# Substitutions in a minibinder against a SnoaL-like domain-containing protein

A tryptophan in a β-strand, with a second one three residues further on, is the most distinctive feature of this site. The target is a SnoaL-like domain-containing protein from Actinomycetes, and the binder is a 93-residue minibinder. Every structure and every ranking here is computed; nothing has been measured, and whether any mutant really binds is unknown.

Target sequence: MSPTQTPERVELGKFFEVSARQFKAGDIAPEMFSTAIDAEWHRMLGSAEYVDFSSRHAGQVFGHETDYGTGKISWIRTYEEMFGRLPDIWFTDADGAVDRQSADRYRETGEVWAEWSCSPLPGDPESAPEQRRVATP

Starting design: NLNLSESFRLEARYIKGGRVKTIVMEAPPGMTEEEAIRIARRRVEFLREDPKHTLEEIRVIKELMRRFFEKLGLPELFEEIEREIEEIERKLQ

The tryptophans are Trp113 and Trp116 of the target. In the starting model, the binder's second strand lies beside the target strand that contains Glu65 to Lys72. Binder Val24 and Glu26 make backbone hydrogen bonds with target Thr70, while Arg19 and Lys21 form salt bridges with Glu65. Pro28, in the loop after the strand, touches Arg105 and Trp113. The binder's first helix adds Ile39 against Thr70, Arg43 against Tyr68, and Phe46 against Thr66 and Ser117.

Each mutant is compared with the best design so far. A favored mutant takes over that role with all its substitutions, and a disfavored one is discarded.

## K21S/E26A

The double mutant K21S/E26A is disfavored by the calculation. Both residues sit on strand 2. Lys21 pairs with Glu65 and its side chain hydrogen-bonds to the backbone of Thr66; Ser21 has no lasting contact. Ala26 keeps the backbone bond with Thr70 but loses the side-chain bond to the backbone of Lys72 and the contacts with Gly71 and Trp113. Serine and alanine are probably too short to replace what is lost.

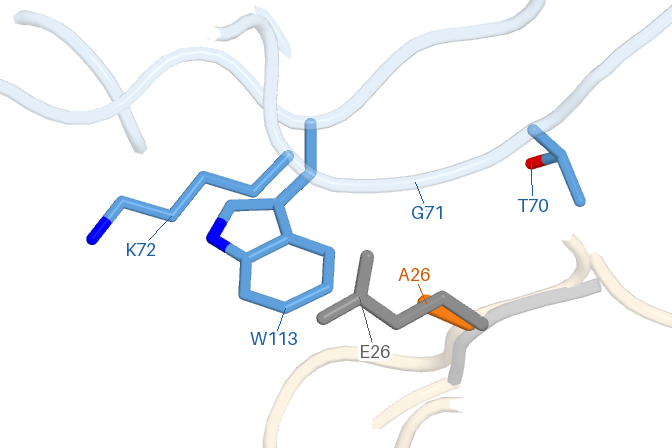
Close-up of E26A, with the old side chain in gray, the new one in orange and target residues Thr70, Gly71, Lys72 and Trp113 in blue. Dashes in these pictures mark polar contacts in a single prediction; only those that persist from model to model count as bonds in the text.

## A27L/E35Q/R42Y

Combining A27L, E35Q and R42Y gives a mutant that is strongly disfavored by the calculation. Before the change, Ala27 only grazes Trp113, Glu35 hydrogen-bonds to Gln101, and Arg42 lies against Glu115. The mutant's placement is too uncertain for its new contacts to be read. R42Y removes a positive charge beside an acidic residue, which may contribute, but the three effects cannot be separated.

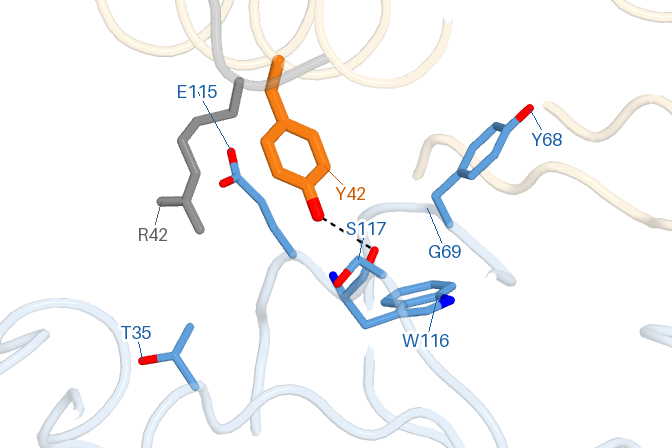
Close-up of R42Y, with target residues including Tyr68, Glu115, Trp116 and Ser117.

## E26Y/P28R/E35I

With E26Y, P28R and E35I together, the mutant is strongly disfavored by the calculation. Glu26 had bridged Thr70, Gly71, Lys72 and Trp113, Pro28 had rested on Arg105 and Trp113, and Glu35 had bonded to Gln101. The model no longer docks the binder reliably. Tyrosine lacks the charge and shape of glutamate, a plausible problem at position 26, though any of the three could be responsible.

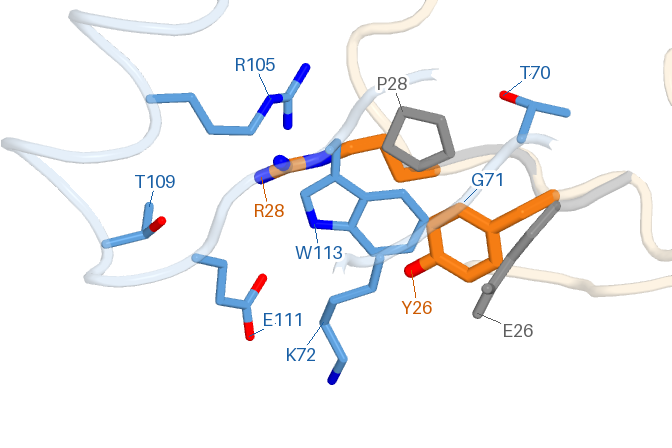
Close-up of E26Y and P28R, with the mutant laid onto the earlier design's pose and target residues including Thr70, Lys72, Arg105 and Trp113.

## E35L/F46T

E35L/F46T, a pair of helix 1 substitutions, is disfavored by the calculation. Leu35 loses the hydrogen bond and contact that Glu35 makes with Gln101. At position 46, phenylalanine covers Thr66 and Ser117, whereas threonine touches only Tyr68. The smaller side chain probably buries less surface, and leucine cannot replace the polar bond.

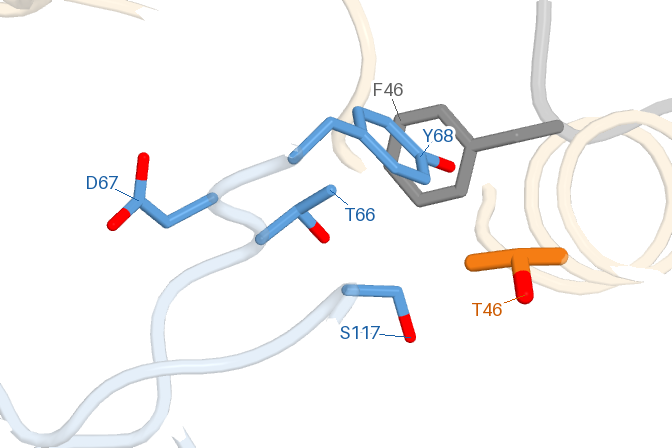
Close-up of F46T, with target residues Thr66, Asp67, Tyr68 and Ser117.

## A12V/P28R

The mutant A12V/P28R is favored by the calculation and becomes the best design so far. Position 12, on strand 1, has no lasting target contact before or after. Arg28 still lies against Arg105 and Trp113, despite bringing one positive charge near another. As the pose shifts, Arg42 gains Tyr68, while Arg19 loses its salt bridge with Glu65 and Met25 leaves Thr70. Arginine's long side chain may make up for the repulsion by lying along the tryptophan, but the contacts do not settle it.

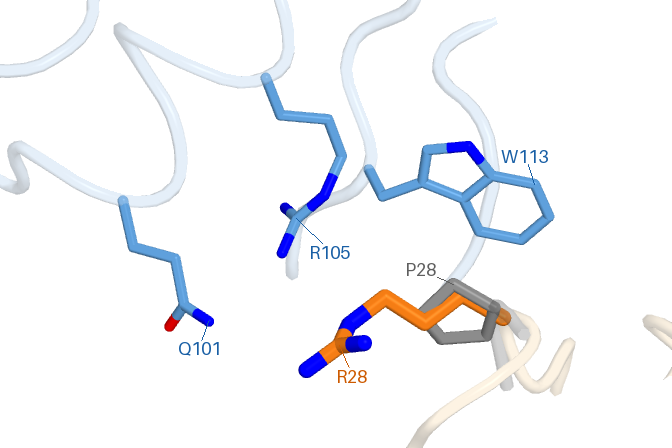
Close-up of P28R, with target residues Gln101, Arg105 and Trp113.

## I23K/A27I/I39V

The calculation strongly disfavors I23K/A27I/I39V. In the best design so far, Ile23 brushes Asp67 and Tyr68, Ala27 brushes Trp113, and Ile39 packs against Thr70. None of these contacts can be traced in the mutant, whose pose is unreliable. I39V trims a nonpolar side chain and I23K replaces one with a charge; either might hurt, and the combination does not say which.

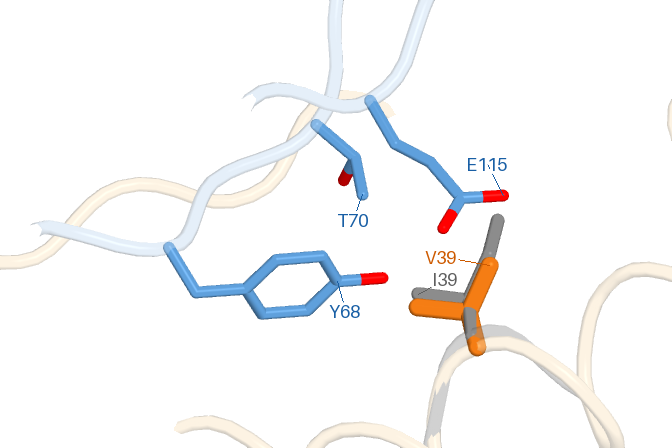
Close-up of I39V, with the mutant laid onto the earlier design's pose and target residues Tyr68, Thr70 and Glu115.

## V24N/R28Y/F46M

V24N/R28Y/F46M changes the strand, the loop and the helix at once, and is strongly disfavored by the calculation. Val24 pairs with Thr70 through its backbone and rests on Trp116; Arg28 touches Arg105 and Trp113; Phe46 covers Thr66, Tyr68 and Ser117. The mutant has no dependable pose. Polar asparagine is probably a poorer partner than valine for Trp116, but the blame cannot be assigned.

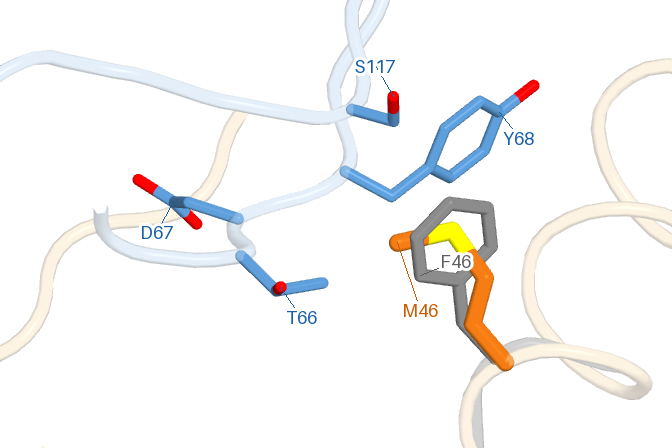
Close-up of F46M, with the mutant laid onto the earlier design's pose and target residues Thr66, Asp67, Tyr68 and Ser117.

## R19K/E26R

Two strand 2 substitutions, R19K and E26R, give a mutant that is strongly disfavored by the calculation. Arg19 merely skims Leu121 beforehand, and lysine keeps its charge. Glu26 is far more engaged, with Thr70, Gly71, Lys72 and Trp113. Arginine reverses the charge there, close to target Lys72, which probably matters more, although the binder's placement is lost and the two are not tested apart.

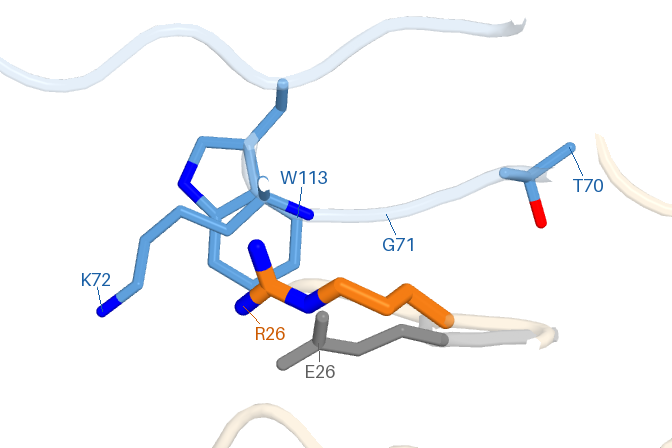
Close-up of E26R, with the mutant laid onto the earlier design's pose and target residues Thr70, Gly71, Lys72 and Trp113.

## T22I/R28P/R43I

T22I/R28P/R43I, which restores the starting proline at position 28, is disfavored by the calculation. Pro28 still touches Arg105 and Trp113. Ile43 stays against Tyr68 but loses the side-chain hydrogen bond to that residue's backbone, which isoleucine cannot make. Ile22 gains nothing lasting. The shifted pose adds salt bridges from Glu35 to Arg105 and from Arg38 to Asp99, yet these do not rescue the ranking.

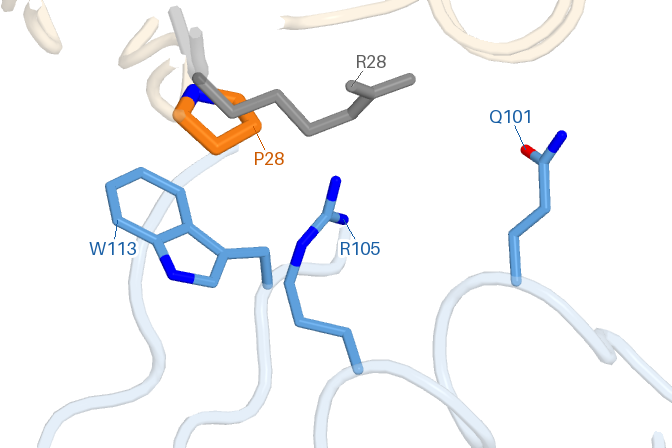
Close-up of R28P, with target residues Gln101, Arg105 and Trp113.

## R19H/E26Q/F46K

The combination R19H/E26Q/F46K is strongly disfavored by the calculation, although its contacts can be read. His19 gains Leu121, Pro122 and Asp124, and Lys16 gains a salt bridge with Glu65. Gln26 keeps Gly71 and the bond to the backbone of Lys72, but loses Trp113 and the backbone bond with Thr70. Val24 loses its backbone bond too, and Lys46 gives up Ser117. Weaker strand pairing is the likeliest cost.

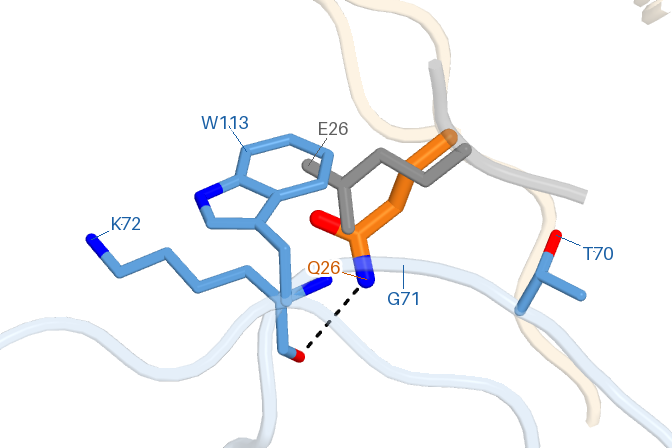
Close-up of E26Q, with target residues Thr70, Gly71, Lys72 and Trp113.

## V12A/F46N/L77K

V12A/F46N/L77K is favored by the calculation and becomes the best design so far. V12A restores the starting alanine, and neither position 12 nor position 77, on helix 3, has a lasting target contact. Asn46 keeps Tyr68 but gives up Thr66 and Ser117. Met25 regains Thr70, while Arg42 leaves Tyr68. The contacts do not explain the gain, and no single substitution can be credited.

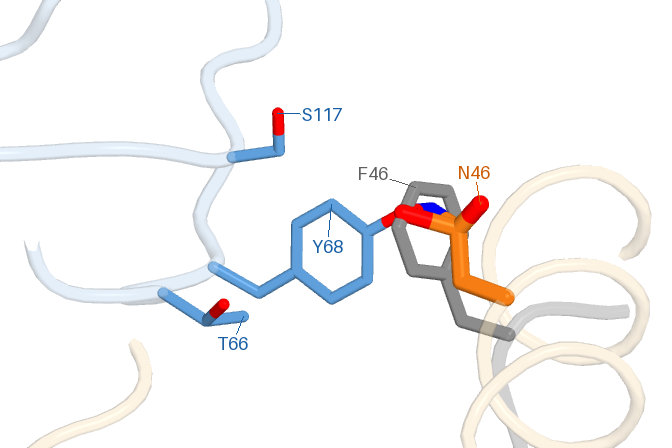
Close-up of F46N, with target residues Thr66, Tyr68 and Ser117.

## I15V/K21H/V24T

I15V, K21H and V24T together are strongly disfavored by the calculation. Ile15 has no lasting target contact. Lys21 holds Glu65 and the backbone of Thr66, and Val24 pairs with Thr70 and rests on Trp116. With no trustworthy pose, the fate of these contacts is unknown. Threonine is more polar than valine, a possible penalty beside tryptophan.

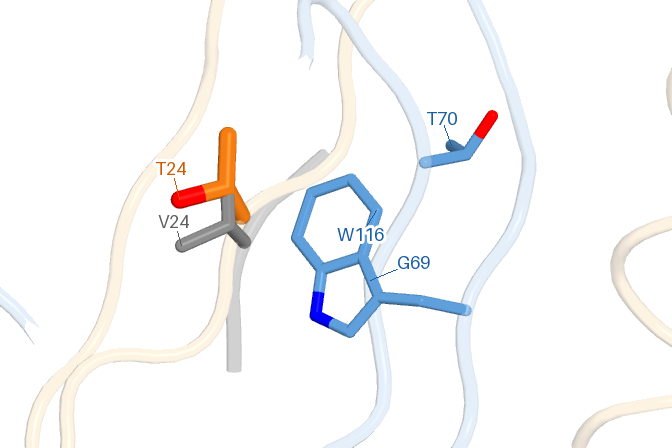
Close-up of V24T, with target residues Gly69, Thr70 and Trp116.

## R9K/R19Y/I39Q

The calculation strongly disfavors R9K/R19Y/I39Q. Arg9 and Arg19 only graze Ile28 and Glu65, whereas Ile39 packs against Thr70 and Glu115. I39Q puts a polar side chain in place of a nonpolar one at the most engaged of the three positions, so it is the likelier problem, but the docking is too uncertain to confirm this.

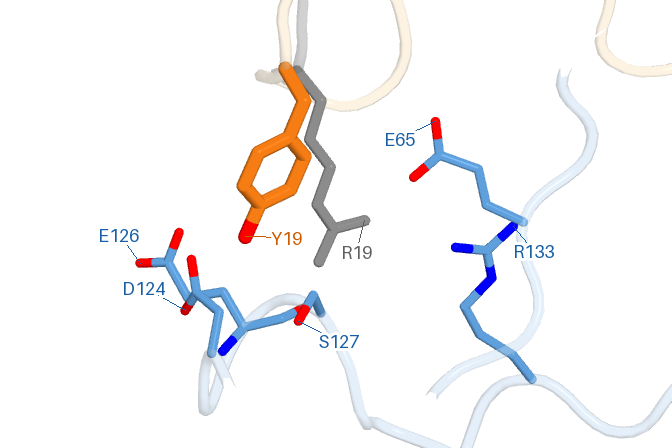
Close-up of R19Y, with the mutant laid onto the earlier design's pose and target residues including Glu65, Asp124 and Arg133.

## K21H/V24T

K21H/V24T, the previous combination at these positions without I15V, is strongly disfavored by the calculation. I15V is therefore not needed for the poor result. Lys21 and Val24 start from the same contacts with Glu65, Thr66, Thr70 and Trp116, and the mutant again lacks a credible pose. Which of the two does the damage remains open.

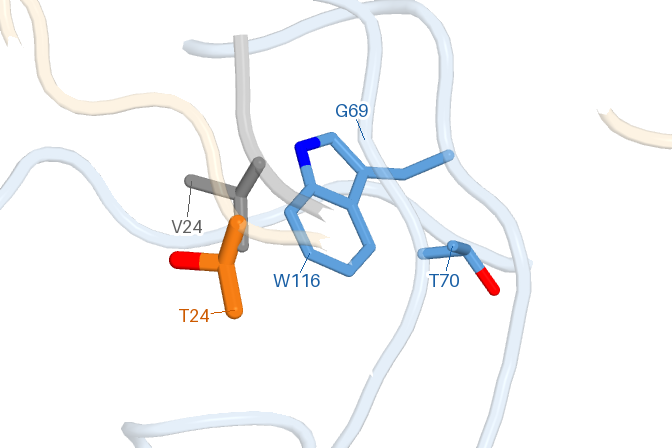
Close-up of V24T, with target residues Gly69, Thr70 and Trp116.

## K21H/A27L/P29I

K21H/A27L/P29I is favored by the calculation and becomes the best design so far. His21 exchanges lysine's salt bridge for a hydrogen bond to Glu65 and drops the backbone of Thr66. Leu27 brushes Thr70 and Trp113, while Ile29 gives up Trp113. Elsewhere, Arg19 gains a hydrogen bond to the backbone of Pro122 and Arg42 regains Tyr68, but Met25 leaves Thr70. These mixed changes do not identify the source of the gain. They do show that K21H is tolerable when Val24 is kept.

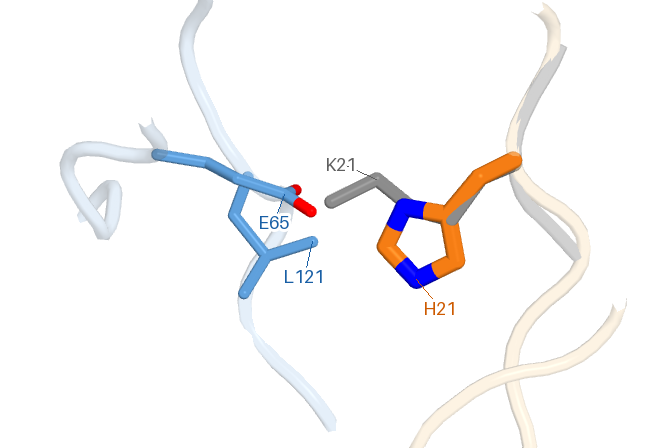
Close-up of K21H, with the old binder laid onto the new pose and target residues Glu65 and Leu121.

## E26I/R28Q/R43K

E26I/R28Q/R43K is strongly disfavored by the calculation. All three positions are engaged beforehand: Glu26 with the strand and Trp113, Arg28 with Arg105 and Trp113, and Arg43 with Tyr68 and its backbone. The mutant cannot be placed with confidence. Isoleucine cannot make the side-chain hydrogen bond of Glu26, a likely but unisolated loss.

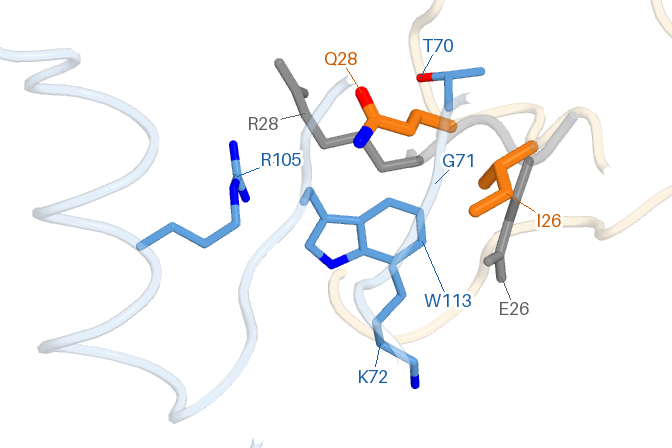
Close-up of E26I and R28Q, with the mutant laid onto the earlier design's pose and target residues including Thr70, Lys72, Arg105 and Trp113.

## R13V/V24T

R13V/V24T is strongly disfavored by the calculation. Arg13, on strand 1, has no lasting target contact, whereas Val24 pairs with Thr70 and covers Trp116. That makes V24T the more likely cause, though the pose is unclear and R13V could act through the binder's own fold.

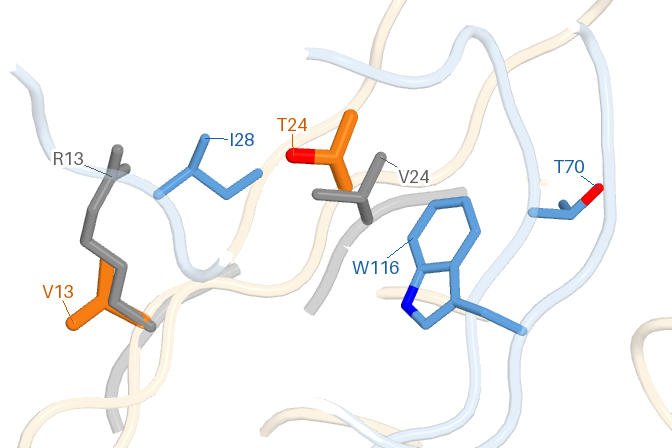
Close-up of V24T and R13V, with the mutant laid onto the earlier design's pose and target residues Ile28, Thr70 and Trp116.

## R9L/I23E

R9L and I23E combine into a mutant that is strongly disfavored by the calculation. Arg9 skims Ile28 and Lys72, and Ile23 skims Tyr68. The prediction offers no stable arrangement. Glutamate at position 23 may be repelled by nearby Asp67, but R9L is not ruled out.

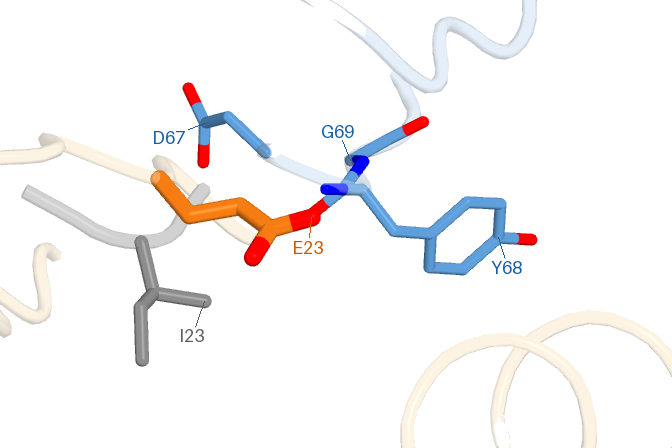
Close-up of I23E, with the mutant laid onto the earlier design's pose and target residues Asp67, Tyr68 and Gly69.

## R13V/V24T/E45K

Adding E45K to the earlier pair gives R13V/V24T/E45K, which is strongly disfavored by the calculation. Here the contacts are visible. Thr24 keeps Trp116 and makes backbone bonds with Tyr68 and Thr70; positions 13 and 45 touch nothing lasting. The pose shifts: Arg19 exchanges Leu121 and Pro122 for Glu65, His21 gains Asp67, and Arg38 loses its salt bridge with Glu115. The contacts alone do not explain so large a drop.

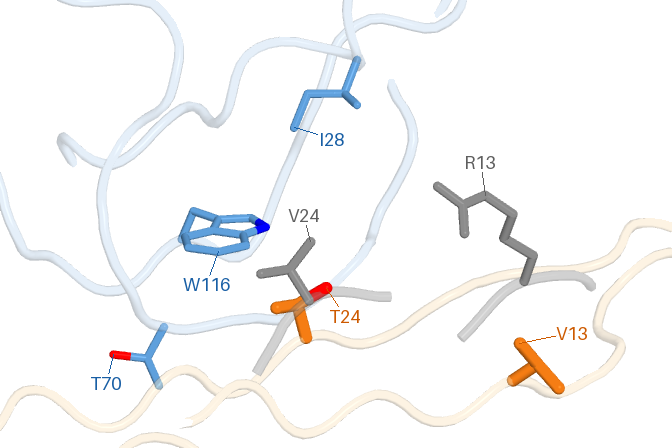
Close-up of V24T and R13V, with target residues Ile28, Thr70 and Trp116.

## The overall best design

The overall best is the K21H/A27L/P29I mutant, which also carries P28R, F46N and L77K. It is strongly favored by the calculation over the starting design, and its predicted interface is confident.

Final design: NLNLSESFRLEARYIKGGRVHTIVMELRIGMTEEEAIRIARRRVENLREDPKHTLEEIRVIKELMRRFFEKLGLPEKFEEIEREIEEIERKLQ

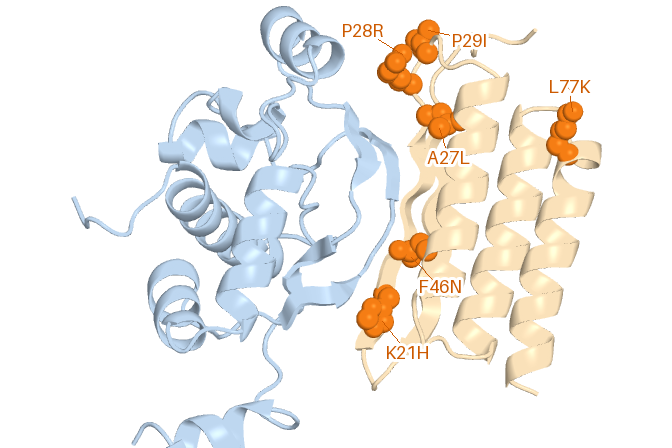
The whole final complex, with the target in pale blue, the binder in pale orange and the side chains that differ from the start as orange spheres.

## What this target wants from a binder

The predictions favor a binder strand paired with the target strand around Thr70. Position 24 is best left as valine, nonpolar against Trp116: every mutant with asparagine or threonine there is strongly disfavored, though always alongside other changes. Position 26 favors glutamate, which reaches the backbone of Lys72 and touches Trp113. Alanine, tyrosine, arginine, glutamine and isoleucine all appear only in disfavored mutants.

Near Glu65, position 21 favors a side chain that can hydrogen-bond, such as lysine or histidine; serine loses the contact. At position 28, arginine is compatible with the best predictions despite its proximity to Arg105, while tyrosine, glutamine and a return to proline occur in disfavored combinations.

On helix 1, the predictions favor keeping Ile39 against Thr70, Arg43 at Tyr68, and the positive charge of Arg38 near Glu115. Position 46 accepts asparagine beside Tyr68, so a large aromatic is not required there. What to avoid is chiefly disturbance of the central strand, at positions 24 and 26. Because substitutions were nearly always combined, these are preferences to test one at a time, not settled rules.